The starting design was a 117-residue nanobody (VHH) directed at a UBC core domain-containing protein from Protostomia, whose sequence here may represent a single domain.

Target sequence: MATSSGGDSQEGWLFLVASGSGDGSVSWGLENEDDMDLRVWTGTIIGPPRTTYEGRIYNLRIECGDDYPQRPPNVWFITRINMKGIDHMGKVCSRDVPILCKWQNSYTMATLLRDLRRSMTLKENLKLPQPPEGSTY

Starting nanobody: QVQLQESGGGLVQPGGSLRLSCAASGSISDITFMGWYRQAPGKQREPVAISLTEEHLLYAEPVKGRFTISRDNAQNKVYLQMNSLKPEDTAVYYCWLLDVEILRSSWGQGTQVTVSS

This is the structural model for those sequences.
């Protein structure tokens, strides 16, 4: 039986220990809930309406390094996506993504995921053709 | 900002037991992990036991079966029951809290546990 905690449970990765936005558009939780390292998180973004991402579920891997939160985490899309700033391996390239290149230590997981979702609505991204829904890297 | 205060440390003989307590105060998020780390002289701080929820509990291998973590969310307290103590358990034990909404840790000042004959 799948369970969820404070996050979207319908179509995305179900986290046993998770948090997320109140409207369900983003969520995050530990990648491995049996590992005491606690550095690696999985995020989920629901593609916004009126974009080629609409309604799609995007899973992300988020790695908080030793210098987090002074430095941004490393972020990869697990679900394939065509969006400016995402390389051929799914990595979010800090040089091309404003929140990562202008990172502030007060930013949170919610801030990061919401900003990536908002980027999907930007003029350069919103009409980009997308890979098959649900495909992964 | 969260403040953590430990208590319950002390000197105990091998095979004995201690119960550590930690009270959290301040602005505590709805989703938190709480737990205990320890640091022996000359060693790096290491996790001992972590409560992800009241029911999802993690233990380091050296303490499995001997230590039990529990938490009281109503009082914002976490406990570590330490049984069958061994000299290698000697360390400063730190209460720890992670605010999952901002991914920021808070640490207590530590309480000394010494296991010796």
């Amino acid at each position: 039986m799948a369970t969820s905690s404070g996050g979207d449970s319908q179509e995305g990765w179900l986290f046993l220990v998770a948090s997320g936005s109140g409207d369900g558009s983003v969520s995050w939780g530990l990648e491995n809930e049996d590992d005491m390292d606690l550095r690696v998180w999985t995020g989920t973004i629901i593609g916004p309406p009126r974009t080629t991402y609409e309604g799609r579920i995007y899973n992300l891997r988020i790695e908080c390094g030793d210098d987090y939160p002074q430095r941004p985490p490393n972020v990869w899309f697990i679900t394939r996506i065509n969006m400016k700033g995402i390389d051929h391996m799914g990595k979010v390239c800090s040089r091309d993504v404003p929140i990562l290149c202008k990172w502030q230590n007060s930013y949170t997981m919610a801030t990061l995921l919401r900003d990536l979702r908002r980027s999907m609505t930007l003029k350069e991204n919103l009409k980009l053709p997308q890979p098959p829904e649900g495909s992964t890297y | 900002q969260v403040q953590l205060q430990e208590s319950g440390g002390g000197l105990v003989q091998p095979g004995g037991s201690l119960r550590l307590s930690c009270a959290a105060s301040g602005s505590i998020s709805d989703i938190t992990f709480m737990g205990w780390y320890r640091q022996a002289p000359g060693k790096q701080r290491e996790p001992v036991a972590i409560s992800l929820t009241e029911e999802h509990l993690l233990y380091a291998e050296p303490v499995k079966g001997r230590f039990t973590i529990s938490r009281d969310n109503a009082q914002n307290k976490v406990y570590l029951q330490m049984n069958s103590l061994k000299p290698e358990d000697t360390a400063v034990y730190y209460c720890w809290l992670l605010d999952v909404e901002i991914l920021r840790s808070s640490w207590g000042q530590g309480t000394q546990v010494t296991v010796s004959s």

All structures and binding effects described here were predicted by computation, and none was measured in a laboratory. Residues are numbered sequentially along each chain, without an antibody numbering scheme.

The nanobody sat across a set of target loops and strands. In CDR1, F33 lay against target V17, L30 and W41. CDR2 residues I50, L52, H56 and L58, with framework P47, covered the target loop bearing E33, D34 and M36. In CDR3, W96 met target L38, while L98, V100 and L103 gathered around target W41, and the backbone of V100 hydrogen-bonded to target W28.

## Variant 1

The starting design, as the initial parent sequence, received D30S, F33L, I50M and H56K. Binder D30 had no steady partner, F33 touched target V17, L30 and W41, and I50 touched target M36. H56 rested on target E33 and hydrogen-bonded to its backbone.

The combination was predicted to be advantageous and became the parent sequence. L33 now met target V17 and L38, M50 spanned target M36 and L38, and S30 remained free. K56 lay along target L16 and formed a salt bridge with target D34. A positive charge plausibly suited this acidic loop, although no single edit could be credited.

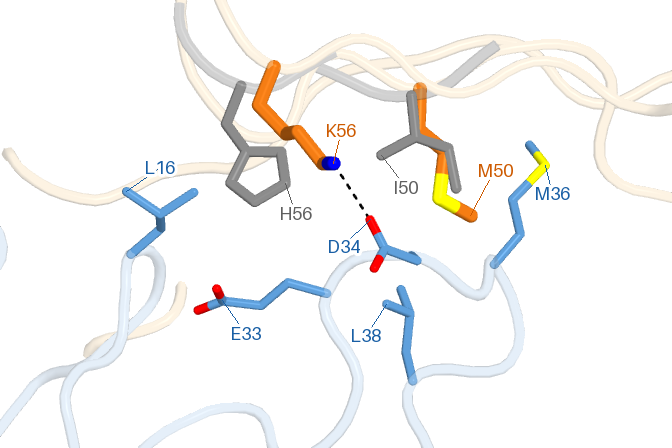
H56K and I50M, with old side chains in gray, new ones in orange, and target L16, E33, D34, M36 and L38 in blue. Dashes in these pictures mark polar contacts in a single prediction; the text follows the consensus of the predictions, so the two can differ.

## Variant 2

Y59I was paired with V100W. In CDR2, Y59 had only grazed target M36, whereas V100 in CDR3 contacted target V17 and W41 and made the backbone bond to target W28.

The pair was predicted to be severely damaging and was dropped. No reliable binding arrangement emerged. Tryptophan may have been too bulky where the backbone approached the target so closely, but Y59I could also have contributed.

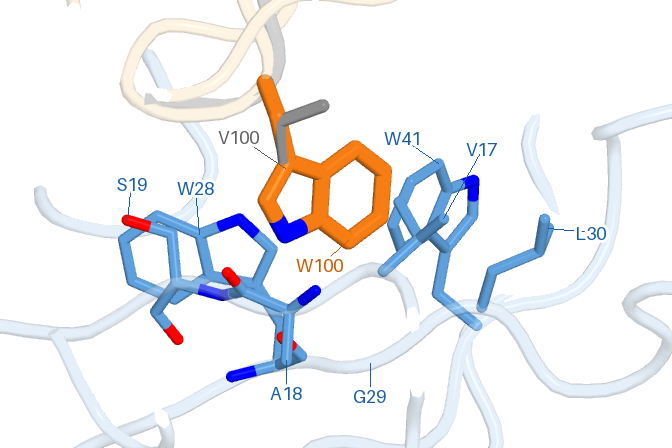
V100W overlaid on the parent pose, near target V17, A18, W28 and W41.

## Variant 3

This variant combined L52R and Y59W in CDR2 with L98V and V100N in CDR3. L52 had touched target V17 and E33, and V100 target V17, W28 and W41. Y59 had brushed target M36, and L98 target L38 and W41.

Prediction marked the set as strongly damaging, and the parent sequence stood. The nanobody could not be placed with confidence. Putting charged or polar groups in place of hydrophobic ones beside target V17 was a possible cause.

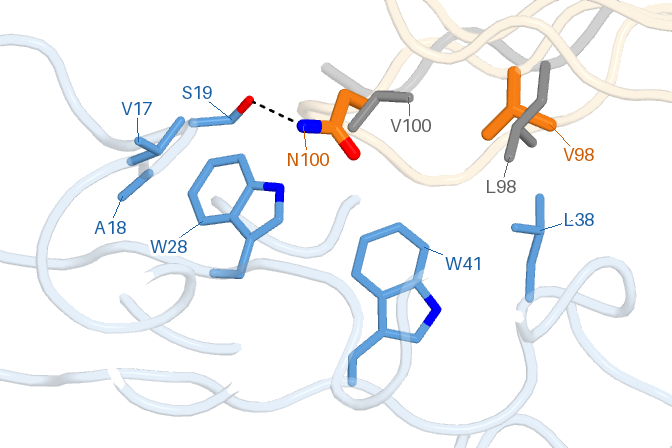
V100N and L98V with target V17, W28, L38 and W41.

## Variant 4

The edits were I31L and L33F in CDR1, and L103F and S105Q in CDR3. I31 had contacted target S19, L33 target V17 and L38, and L103 target W41 and M109. S105 had no lasting contact.

Together they were predicted to be highly damaging, and none was kept. L31 reached target A18 and S19, F33 retained only target L38, F103 met target W41 and Y68 without M109, and Q105 stayed free. Binder L58 gained target E33, but K56, V100 and R104 lost target L16, V17 and P69, respectively. Looser packing around target L16 and V17 may have contributed.

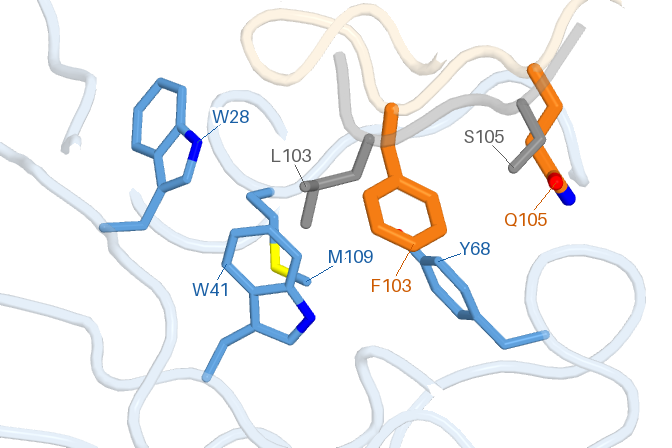
L103F and S105Q with target W28, W41, Y68 and M109.

## Variant 5

L58Y in CDR2 accompanied R104F in CDR3. L58 had rested on target D34 and M36. R104 had touched target P69 and hydrogen-bonded to target Y68 and the backbone of target N105 and Y107.

The predicted effect was severely damaging, leaving the parent sequence unchanged. No dependable pose was obtained. Phenylalanine cannot supply arginine's side-chain hydrogen bonds, and tyrosine may have crowded the acidic loop, but these effects were not separated.

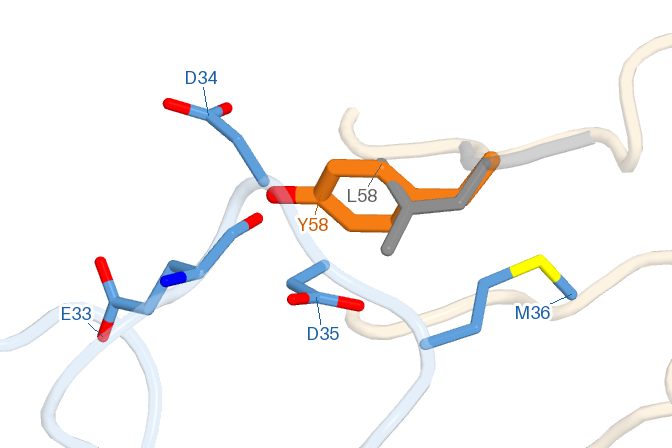
L58Y overlaid on the parent pose, beside target E33, D34, D35 and M36.

## Variant 6

The single edit L98F enlarged a CDR3 residue that had only skimmed target L38 and W41.

It was predicted to be advantageous and was carried forward. F98 packed against both residues, suggesting that the aromatic ring filled hydrophobic space that leucine had left open. Elsewhere, binder T53 gained contact with target L16, and M50 lost target L38.

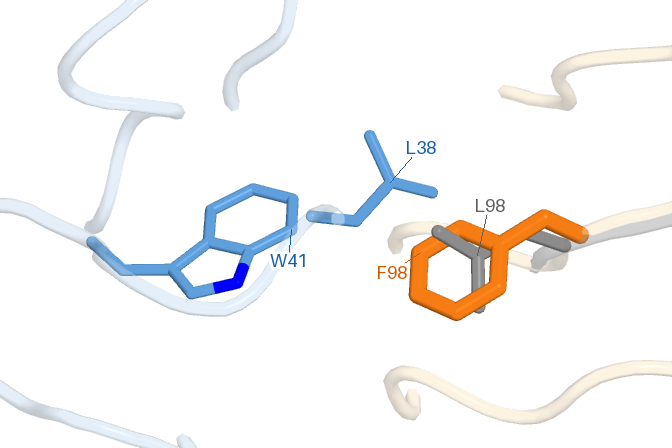
L98F with target L38 and W41.

## Variant 7

I31V and L103W were introduced together. I31 in CDR1 had leaned on target S19, and L103 in CDR3 on target W41 and M109.

Predicted to be advantageous, this variant became the parent sequence. V31 made only a glancing contact with target A18. W103 packed against target W28, W41, T108 and helical M109, and hydrogen-bonded to target Y68. Binder F98, V100 and I102 lost their packing on target L38, A18 and T108, respectively. The indole, which offers both a broad surface and a hydrogen-bond donor, probably outweighed these losses, though its effect was not isolated from I31V.

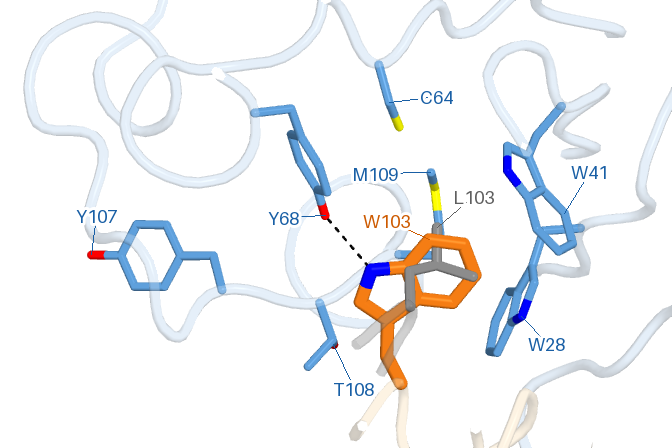
L103W among target W28, W41, Y68, T108 and M109.

## Variant 8

The parent sequence received V31T, T53N, Y59V and V100W. V31 and Y59 had lightly touched target A18 and M36, respectively. T53 had rested on target L16, and V100 had engaged target V17, W28 and W41.

These edits were predicted to be strongly damaging and were discarded. W100 contacted target V17, A18 and W41 and hydrogen-bonded to the A18 backbone, but the bond to target W28 was absent. T31, N53 and V59 merely grazed the target. Binder W103 lost target W28 while gaining C64 and Y68, and binder L33 and L58 lost target V17 and E33, respectively. The new contacts apparently did not make up for those displaced, and any of the edits could have been responsible.

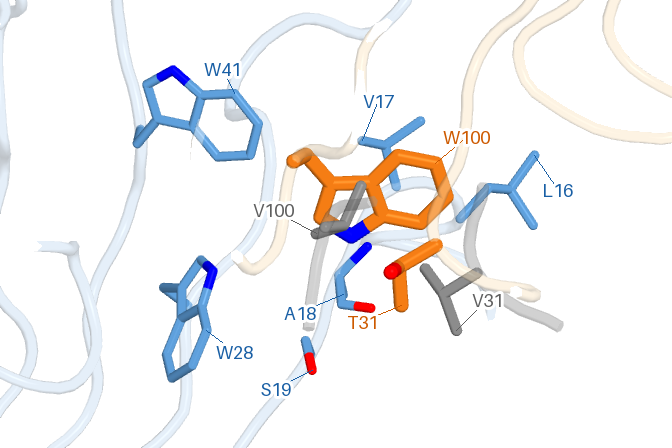
V100W and V31T with target V17, A18, S19, W28 and W41.

## Variant 9

K56R and Y59L both altered CDR2. K56 had contacted target L16 and E33 and formed the salt bridge with D34, while Y59 lay at the edge of target M36.

The pair was predicted to be tolerated, with no clear gain, and was not adopted. R56 kept target L16 and the salt bridge, though not E33, and L59 remained marginal. Either basic side chain seemed able to serve the acidic loop.

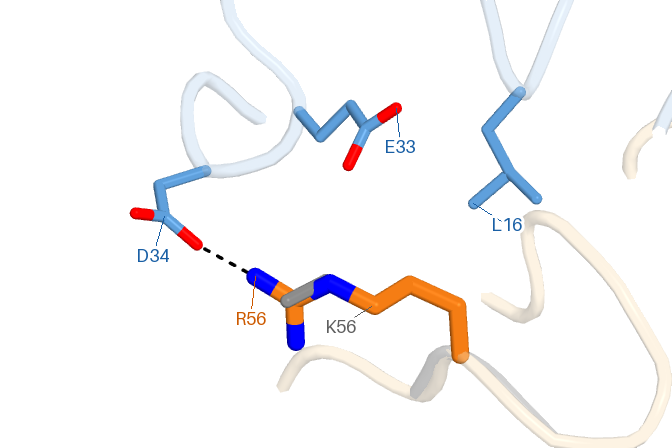
K56R with target L16, E33 and D34.

## Variant 10

I102L changed a CDR3 residue in faint contact with target T108.

Prediction indicated a tolerated, essentially neutral edit, and the parent sequence was retained. L102 touched target T108 just as lightly, so side-chain branching probably mattered little here.

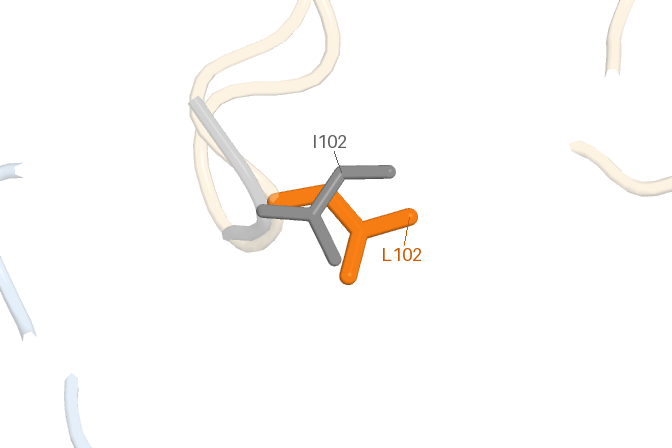
I102L, with no target residue near enough to be drawn.

## Variant 11

E54I replaced an acidic CDR2 residue that had no steady target partner.

The edit was predicted to be tolerated without benefit and was not carried forward. I54 also lacked a stable contact, suggesting that the added hydrophobic surface had nothing to settle against.

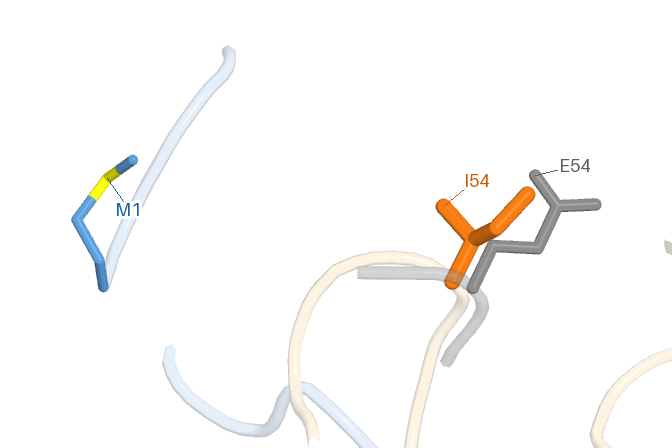
E54I with target M1.

## Variant 12

M50I restored the starting residue at a CDR2 position resting on target M36.

The reversion was predicted to be tolerated, and the parent sequence kept methionine. I50 still contacted target M36, and binder L52 gained target L30. Either hydrophobic residue appeared sufficient, making I50M a less likely source of the gain in variant 1.

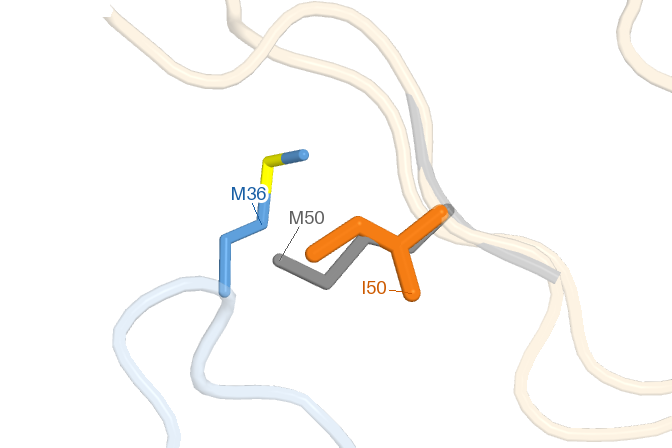
M50I with target M36.

## Variant 13

V31T was made alone, at the CDR1 position that had just reached target A18.

It was predicted to be severely damaging and was rejected. T31 had no steady contact. The salt bridge of binder K56 moved from target D34 to E33, and L52 and L58 lost target E33 and D34, respectively, although F98 gained target L38 and W103 gained target C64. The slight local contact did not explain so large an effect. Exchanging a methyl for a hydroxyl may have altered how the loops sat, and this edit might also have accounted for the result of variant 8.

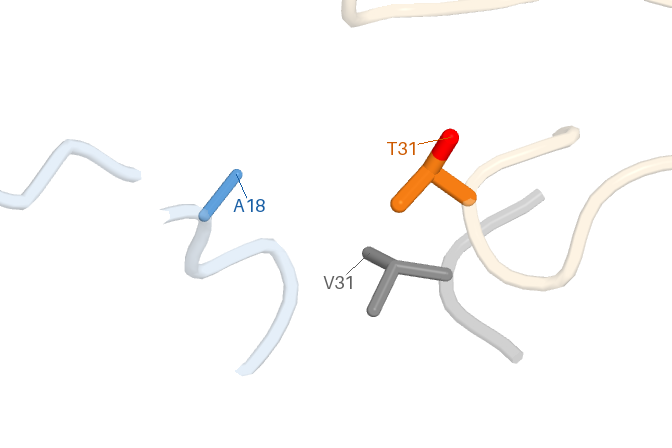
V31T with target A18.

## Variant 14

CDR2 received L52A, T53D, K56R and L58I. L52 had contacted target V17 and E33, and T53 target L16. Between them, K56 and L58 had covered target L16, E33, D34 and M36.

A strongly damaging effect was predicted, so the parent sequence remained. The pose shifted, with A52 meeting target L16, R56 and I58 reaching target F15, and D53 lacking a partner. The salt bridge disappeared, binder L33 and V100 lost target V17, and the backbone bond to target W28 was gone. Since K56R had been tolerated in variant 9, likelier causes included the smaller residue at 52 and the added negative charge near an acidic loop.

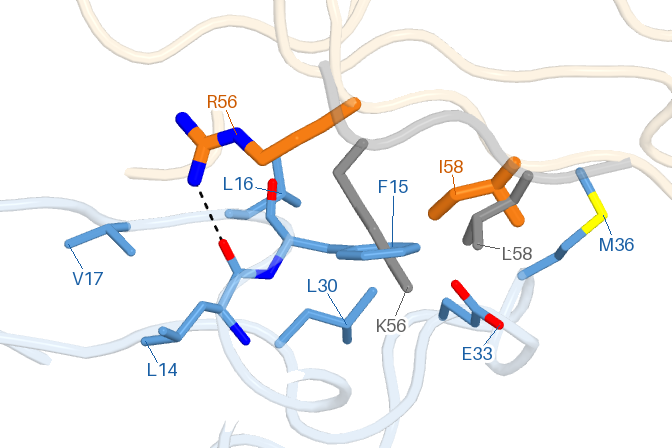
L58I and K56R, with the parent binder overlaid on the variant's pose, near target F15, L16, E33 and M36.

## Variant 15

This variant carried L33I, L52G, K56R and E101A. L33 had touched target V17 and L38, L52 target V17 and E33, and K56 target L16, E33 and D34. E101 had skimmed target S19 and W28.

The set was predicted to be highly damaging and was not retained. No trustworthy pose was available to explain it. As in variant 14, the leucine at 52 was removed, which may have cost packing on target V17, and glycine could also have loosened CDR2.

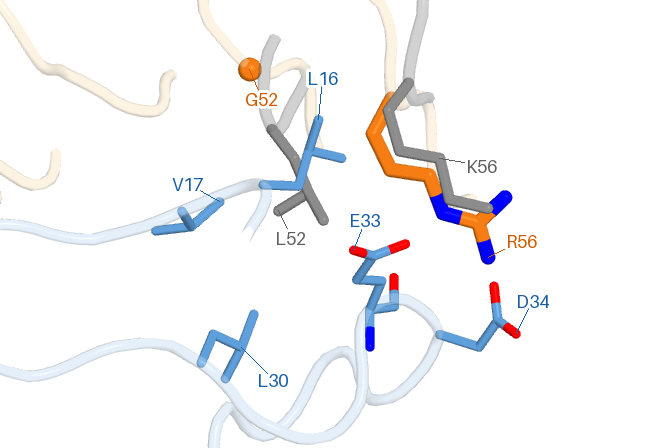
K56R and L52G overlaid on the parent pose, near target L16, V17, L30, E33 and D34.

## Variant 16

E54M revisited the CDR2 glutamate that lacked a steady target contact.

Methionine was predicted to be tolerated, with little change, and the parent sequence stood. Like isoleucine, it found no lasting partner, consistent with a position outside the interface.

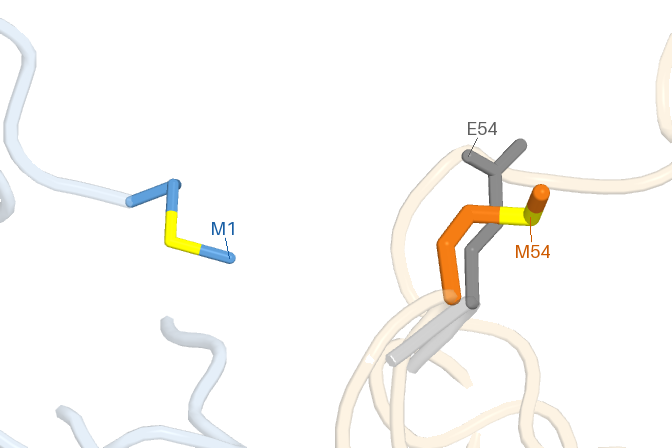
E54M with target M1.

## Final design and target preferences

The best design was variant 7, which carried D30S, I31V, F33L, I50M, H56K, L98F and L103W relative to the start. It was predicted to bind far better than the starting design, with a confidently modelled interface.

Final nanobody: QVQLQESGGGLVQPGGSLRLSCAASGSISSVTLMGWYRQAPGKQREPVAMSLTEEKLLYAEPVKGRFTISRDNAQNKVYLQMNSLKPEDTAVYYCWLFDVEIWRSSWGQGTQVTVSS

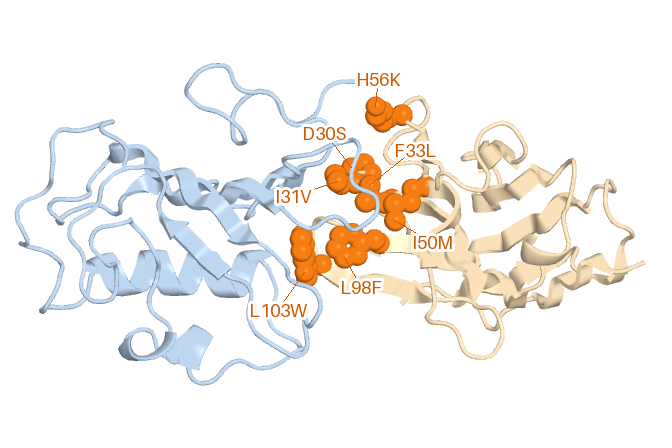
The whole final complex, with the target in pale blue, the binder in pale orange, and side chains that differ from the start as orange spheres.

The predictions favored a largely hydrophobic binding face with a positive charge beside the target's acidic loop. In CDR3, they favored phenylalanine at 98 near target W41, the only gain traced to a single edit, and tryptophan at 103, which reached target W28, W41, T108 and M109 and bonded to Y68. A compact valine at 100 held target V17 and W41 and the backbone bond to target W28. Binder L33, L52 and T53 covered the target's L16–V17 stretch, W96 met target L38, and P47, L58 and either methionine or isoleucine at 50 covered target M36. Lysine or arginine at 56 paired with target D34.

The predictions disfavored threonine in place of valine at binder position 31, despite its slight contact. With less certainty, because the edits came in groups, they also argued against tryptophan or asparagine at 100, very small or charged residues at 52, and L58Y combined with R104F. The edits tried at binder positions 54 and 102 made little difference to predicted binding.